Student: A tryptophan sits on a glycine-rich strand in our target, a DUF5643 domain-containing protein from Bacillales. What would suit a surface like that?

The target sequence is MRFTVEKIKLTPITTNITTQMVLTDNSKFTLSPLAMSVGVDMFDDQGNKLNLINGNGWNATDGSVQTMDLRYHPFEAVPKTITLKPYVRLYEENQMGVYQLDENNEPKIQYIPELEVTLPIN

The starting minibinder, 88 residues long, is MEIEIEGIRIRITIKPQDNPKSDDVLIHITIELTAKTDDEDVIEDAQELAQEIRDDVQRKLKVNVSMMRAAGNTFLLEFFIKVPKSLL

Predicted structure:
């Protein structure tokens, strides 16, 4: 699985990124043509997580490539770096399309640490 | 549930997930809009309708709605609602 950041734009009202996720034959994570399970969490240089406003995604026909435009709330102060942590939501093994839930009754996520990206911001 | 309006199929899936460890039921909602033709006007109408539904759901329910364009002229929306078990 390969994760790339194609574009990043910080504004006073939103922080926006465009990303691409490419599946490989040996990927541990499943992306389907209709996969809504993949996401990206964004953190500042102090480890604070930005809340997502919304996202738009595009899948290739075979589900091998997913492009995402993600919009987050703005940073209060421009950070020196940002960290992007791609993740997948985990499915129940015996129930198609049913997410595993965490202790807070929310879909469990699994970060993919080998895909984590830290980008300098001036 | 499934309906069709002017060449656009709308399929809504609602999956409640009961977690015994929680006082809430998590309701997983998926909305699939498919343009049943290759007419670009119908495809654009489906995209616009998906965006309107997303905006309405986000405003009225105050939840994040994920949107995905998939193959087959299909637009997917996904969101979650927590409902207290005391209301069920």
């Amino acid at each position: 699985m390969r994760f790339t950041v194609e574009k990043i734009k910080l504004t006073p009202i939103t922080t926006n990124i465009t990303t691409q996720m490419v599946l490989t034959d040996n990927s541990k994570f499943t992306l389907s043509p209709l996969a809504m399970s993949v996401g990206v969490d964004m953190f500042d240089d102090q480890g604070n997580k930005l809340n997502l406003i919304n996202g738009n995604g595009w899948n290739a026909t075979d589900g091998s490539v997913q492009t995402m435009d993600l919009r987050y709330h703005p940073f209060e102060a421009v950070p020196k770096t940002i960290t992007l942590k791609p993740y997948v939501r985990l499915y129940e093994e015996n129930q198609m399309g049913v997410y595993q839930l965490d202790e807070n009754n929310e879909p469990k996520i699994q970060y993919i640490p080998e895909l984590e990206v830290t980008l300098p911001i001036n | 549930m499934e309906i069709e309006i002017e060449g656009i199929r709308i399929r809504i899936t609602i999956k409640p997930q009961d977690n015994p460890k929680s006082d809430d039921v998590l309701i997983h909602i998926t909305i699939e809009l498919t343009a049943k033709t290759d007419d670009e006007d119908v495809i654009e109408d489906a995209q616009e309708l998906a965006q309107e539904i997303r905006d309405d759901v986000q405003r009225k329910l105050k939840v994040n709605v994920s949107m995905m364009r998939a193959a087959g002229n299909t637009f997917l929306l996904e969101f979650f609602i927590k409902v207290p078990k005391s209301l069920l």

Tutor: We can judge each round of binder substitutions against the baseline, the best design so far. Every structure and binding effect here is computed, not measured.

Student: What happens with L26N+M68L+L76I, all on binder strands?

Tutor: The starting design has no reliable pose, so the old residues have no assignable contacts. The predicted effect is neutral. The pose remains unresolved, and the baseline stays.

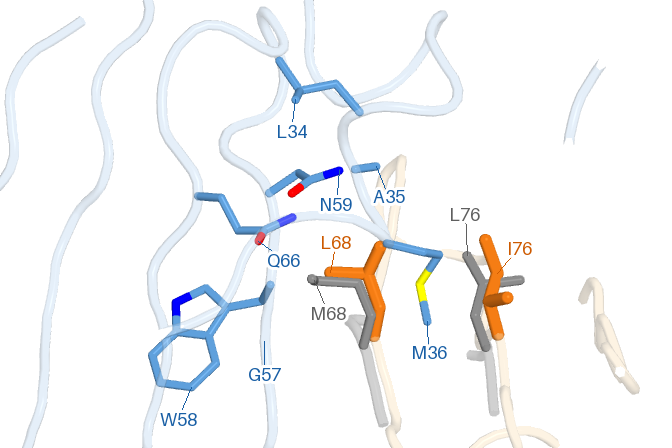
M68L and L76I near target M36, W58 and Q66, with old side chains gray, new ones orange and target residues blue. Here and below, any dashes link polar atoms that lie close in one sampled model; the text counts only contacts that most of the models share.

Student: And Q58V+R69K+A71P, in the helix, third strand and a loop?

Tutor: Their original partners are likewise unknown. The prediction is essentially unchanged, still without a trustworthy pose, so none is kept.

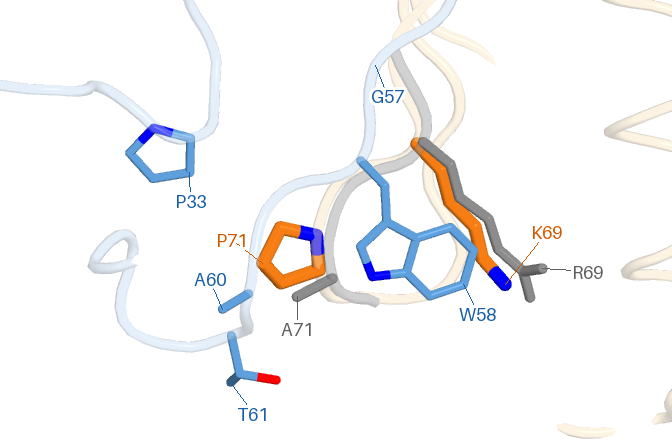
R69K and A71P near target P33, G57 and W58.

Student: What about M67L alone?

Tutor: Binder M67, on the third strand, has no established partner. The predicted effect is neutral again. L67 does show a backbone hydrogen bond with target G57, hinting at strand pairing, but it is not adopted.

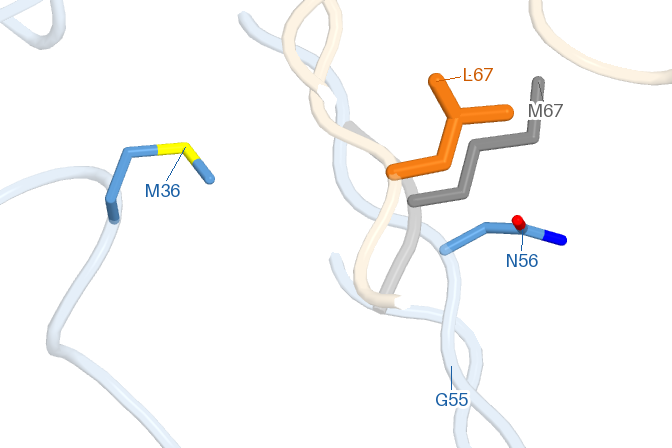
M67L near target M36, G55 and N56.

Student: How does Q17Y+F80E fare?

Tutor: Neither the loop glutamine nor the fourth-strand phenylalanine can be placed against the target. The predicted effect is negative. Without a dependable pose, contacts cannot explain why, and we discard both.

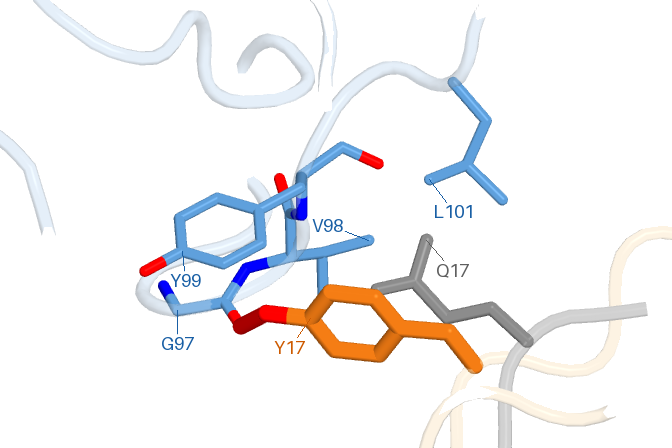
Q17Y near target V98, Y99 and L101.

Student: Suppose we try M67L+K82V?

Tutor: Binder K82, on the fourth strand, also lacks known contacts, like M67. This pair has a negative predicted effect and is dropped. No clear pose emerges, but M67L alone was neutral, so suspicion falls on replacing the lysine.

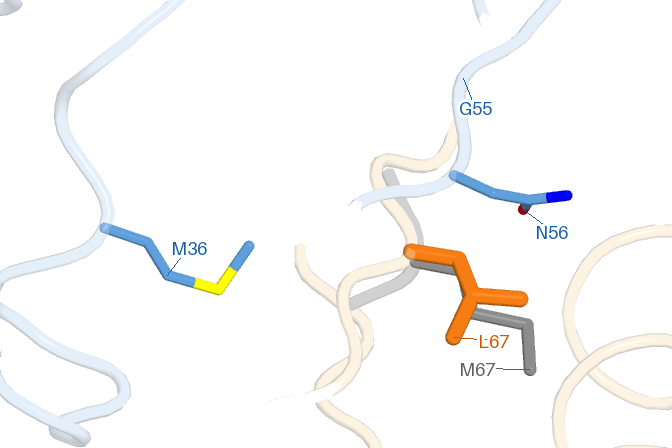
M67L beside target M36, G55 and N56.

Student: Then L26Q+L76M+K82I?

Tutor: All three are strand positions with undetermined partners. The predicted effect is negative, so the starting design remains. The pose is still uncertain, and although the lysine is again removed, any of these could be responsible.

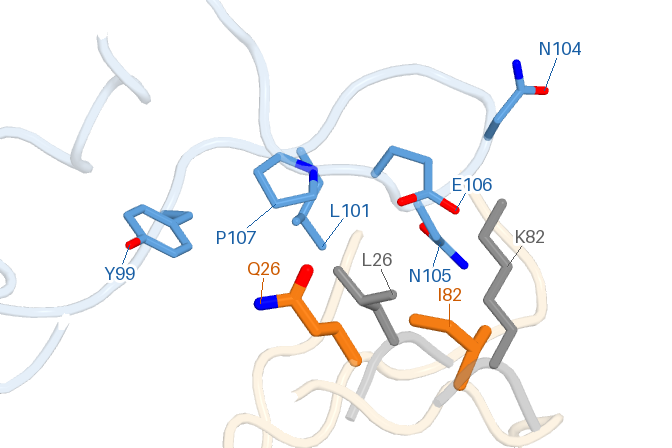
L26Q and K82I near target L101, E106 and P107.

Student: What does K15Y+S66I do?

Tutor: It replaces polar residues on the first and third strands, neither with defined contacts. The predicted effect is positive, and this becomes the baseline. A credible pose appears, with Y15 against target V98 and I66 against target M36, N54 and G55. Added nonpolar surface plausibly anchors both patches, though the credit cannot be divided.

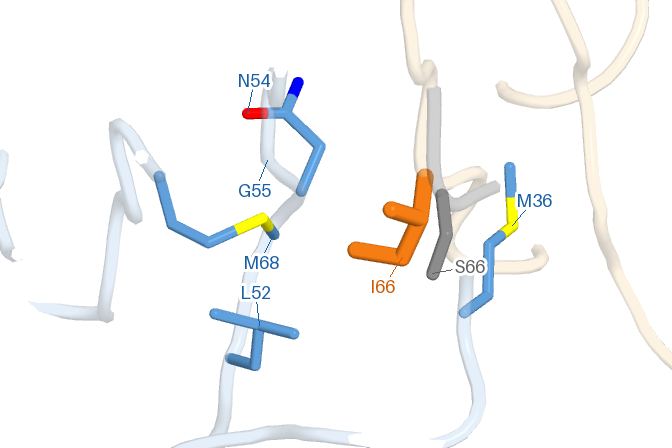
S66I near target M36, N54 and G55.

Student: From there, what about R69W?

Tutor: Binder R69 makes backbone hydrogen bonds with target G57 and N59 and rests against the tryptophan, W58. The predicted effect is neutral, so arginine stays. W69 repeats those contacts, while binder Y15 adds a hydrogen bond to target Q95. Backbone pairing probably matters more here than side-chain size.

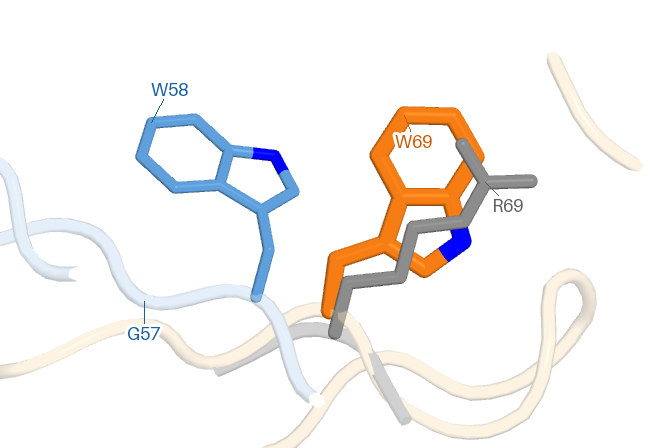
R69W beside target G57 and W58.

Student: And M67L on this baseline?

Tutor: Binder M67 now pairs through its backbone with target G55 and G57. This time the predicted effect is positive, and leucine is carried forward. The pairing persists, binder I66 gains target L52 and N56, and Y15 bonds to target Q95, while binder A70 and T74 lose target L31. Leucine may settle the strand, a benefit that seemingly needs an already docked binder.

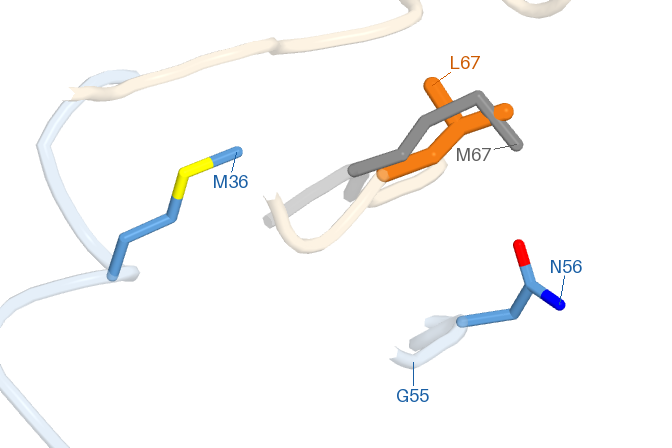
M67L alongside target M36, G55 and N56.

Student: How about R54Y+M68F+K82T?

Tutor: Binder R54, in the helix, hydrogen-bonds to target N56 and the G55 backbone. Binder M68 lies against target M36, G57, Q66 and M68. Binder K82 forms a salt bridge with target E106 and bonds to the N104 backbone. The predicted effect is strongly negative, and the set is rejected. The pose is no longer reliable. Lost polar bonds or crowding by phenylalanine could each contribute.

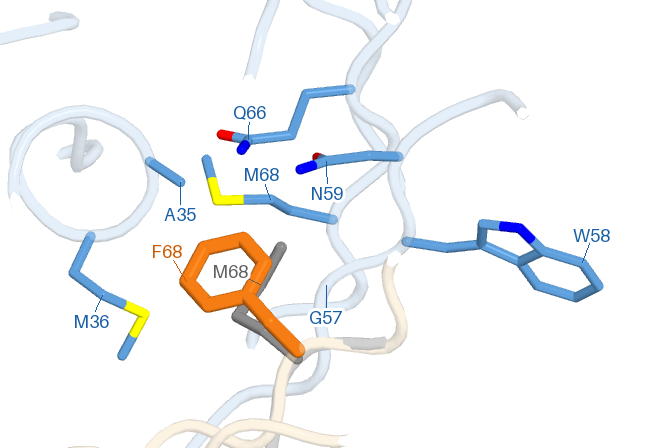
M68F near target M36, G57, Q66 and M68.

Student: What of R54Q+N64S+M68L?

Tutor: Binder R54 and M68 have the contacts just described, and loop residue N64 bonds to the target L52 backbone and touches I53. Here the predicted effect is positive, giving a new baseline. Q54 preserves arginine's hydrogen bonds, S64 bonds to the target I53 backbone, and L68 fits among target A35, M36, G57, W58, N59 and Q66. Binder I66 loses some packing, but Q58 gains target N54 and V65 pairs with target G55. Longer strand pairing and a snug leucine may explain it, though no substitution is isolated.

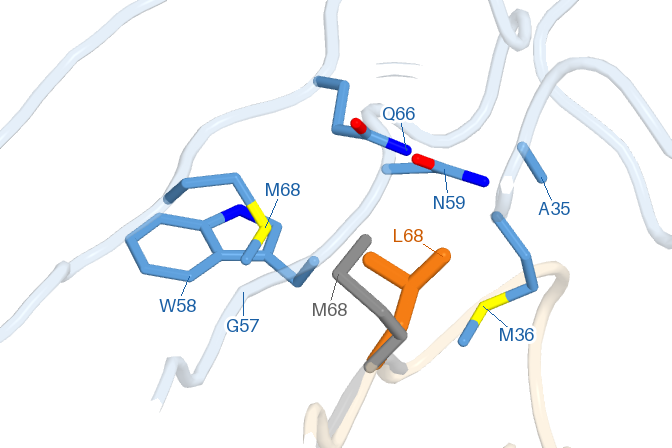
M68L among target A35, M36, W58 and Q66.

Student: What does V65P do by itself?

Tutor: Binder V65, just before the third strand, holds that backbone bond to target G55. The predicted effect is negative, so valine stays. P65 touches target L52 instead, and binder L68 takes over pairing with target G55 and G57 as L67 loses its G55 bond. The strand appears to slip out of register in this setting.

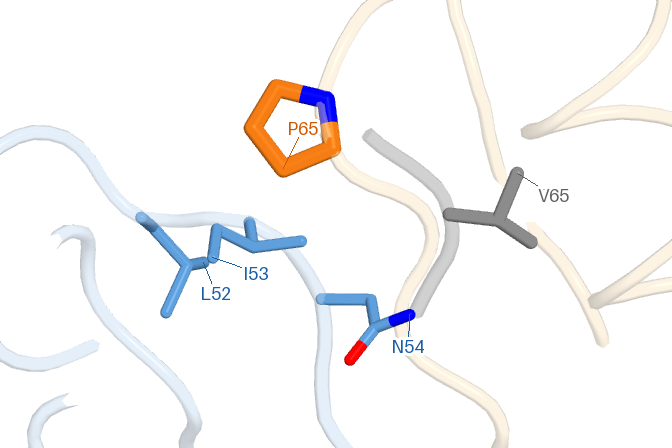
V65P near target L52, I53 and N54, with the old binder overlaid on the new pose.

Student: And I66V+L67G+R69Y?

Tutor: Binder I66 contacts target M36 and G55, while L67 and R69 pair along target G55, G57 and N59, with R69 also against W58. Together they have a negative predicted effect and are not kept. V66 and G67 merely graze the target, Y69 moves to target M36 and G57, and binder L68 again assumes the pairing. Smaller side chains and flexible glycine may let the strand slide.

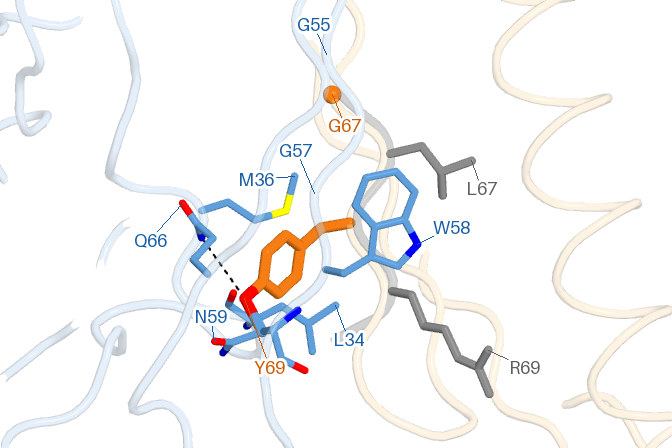
R69Y and L67G near target M36, G55 and G57, with the old binder overlaid on the new pose.

Student: What about Q17N+S64N+A70V?

Tutor: Binder Q17 touches target V98 and L101 and bonds to the Y99 backbone. S64 bonds to the target I53 backbone, and third-strand A70 only brushes target N59. The predicted effect is strongly negative, so the baseline stands. N17 keeps its predecessor's contacts, N64 returns to the target L52 backbone, and V70 meets target L31. Binder V65 loses its bond to target G55, and E78 its bond to target Y99, but that hardly explains so large a drop.

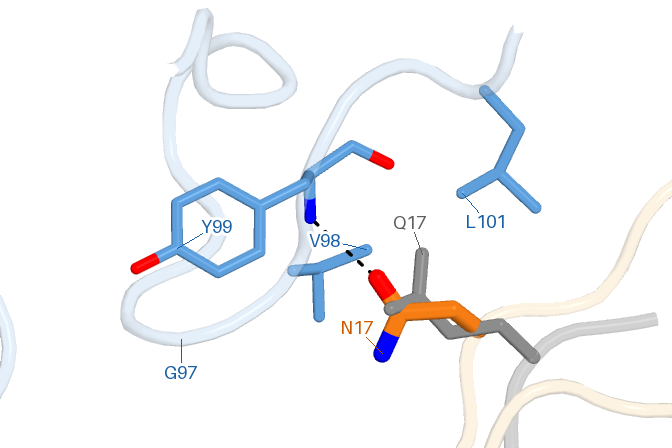
Q17N near target V98, Y99 and L101.

Student: And Q17N+V65P+R69Q?

Tutor: As before, binder Q17 lies on the target loop around Y99, V65 pairs with target G55, and R69 with target G57 and N59. The predicted effect is positive, and all three are adopted. N17 withdraws, just grazing target N105, while binder Y15 takes up packing and backbone bonding with target Y99, and R11 bonds to the target M96 backbone. Q69 retains arginine's contacts. P65 now keeps the G55 bond, necessarily through its carbonyl because proline lacks an amide hydrogen. Its effect apparently depends on the accompanying substitutions.

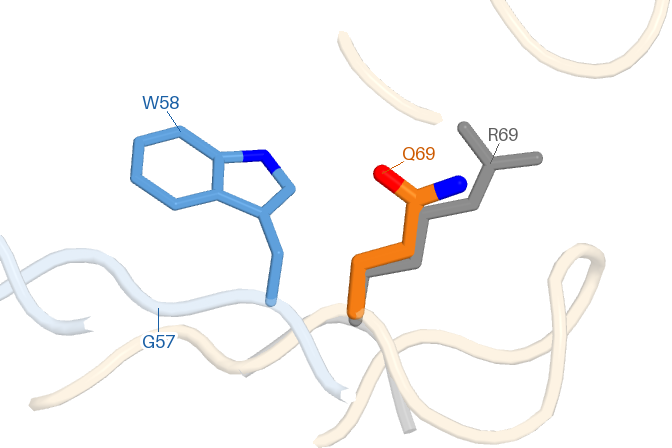
R69Q beside target G57 and W58.

Student: What happens with S22A+H28L?

Tutor: Binder S22, in a loop, has no persistent contact, and second-strand H28 leans on target Y99. The predicted effect is negative, so both are dropped. A22 remains unengaged and L28 still touches Y99, but the pose shifts and binder R11 loses its bond to target M96. Histidine's ring may position that loop better, though S22A could also contribute.

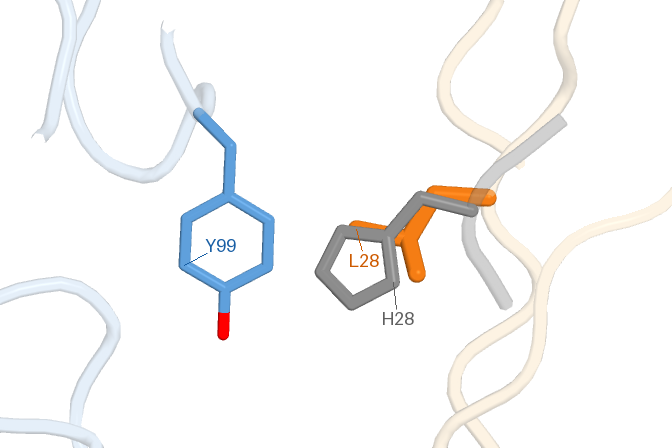
H28L beside target Y99.

Student: Which design is best overall, and what does this target want?

Tutor: The design carrying K15Y+Q17N+R54Q+N64S+V65P+S66I+M67L+M68L+R69Q is predicted to bind far better than the start, with a confidently modelled interface. Its sequence is MEIEIEGIRIRITIYPNDNPKSDDVLIHITIELTAKTDDEDVIEDAQELAQEIQDDVQRKLKVSPILLQAAGNTFLLEFFIKVPKSLL

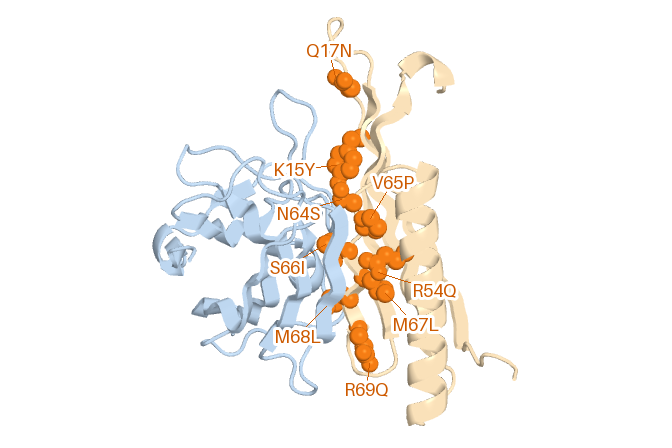
The final complex, with the target pale blue, the binder pale orange and side chains differing from the start as orange spheres.

Tutor: The predictions favor backbone pairing from binder positions 65, 67 and 69 to target G55, G57 and N59, with leucine at 67 and some side-chain freedom at 69, beside W58. Between them, they favor aliphatic side chains: I66 toward target L52 and M68, and L68 toward target A35 and M36. From the helix, polar Q54 and Q58 supply hydrogen bonds to target N56 and N54.

Around target Y99, the predictions favor rings at binder 15, 28 and 80, with L26 against target L101 and P107. Charges are matched nearby, binder E78 with target R89 and binder K82 with target E106.

They disfavor combinations that remove that lysine, put aromatics at binder 54 and 68, or shrink 66 and 67. Proline at 65 is favored only in a setting that keeps the strands in register.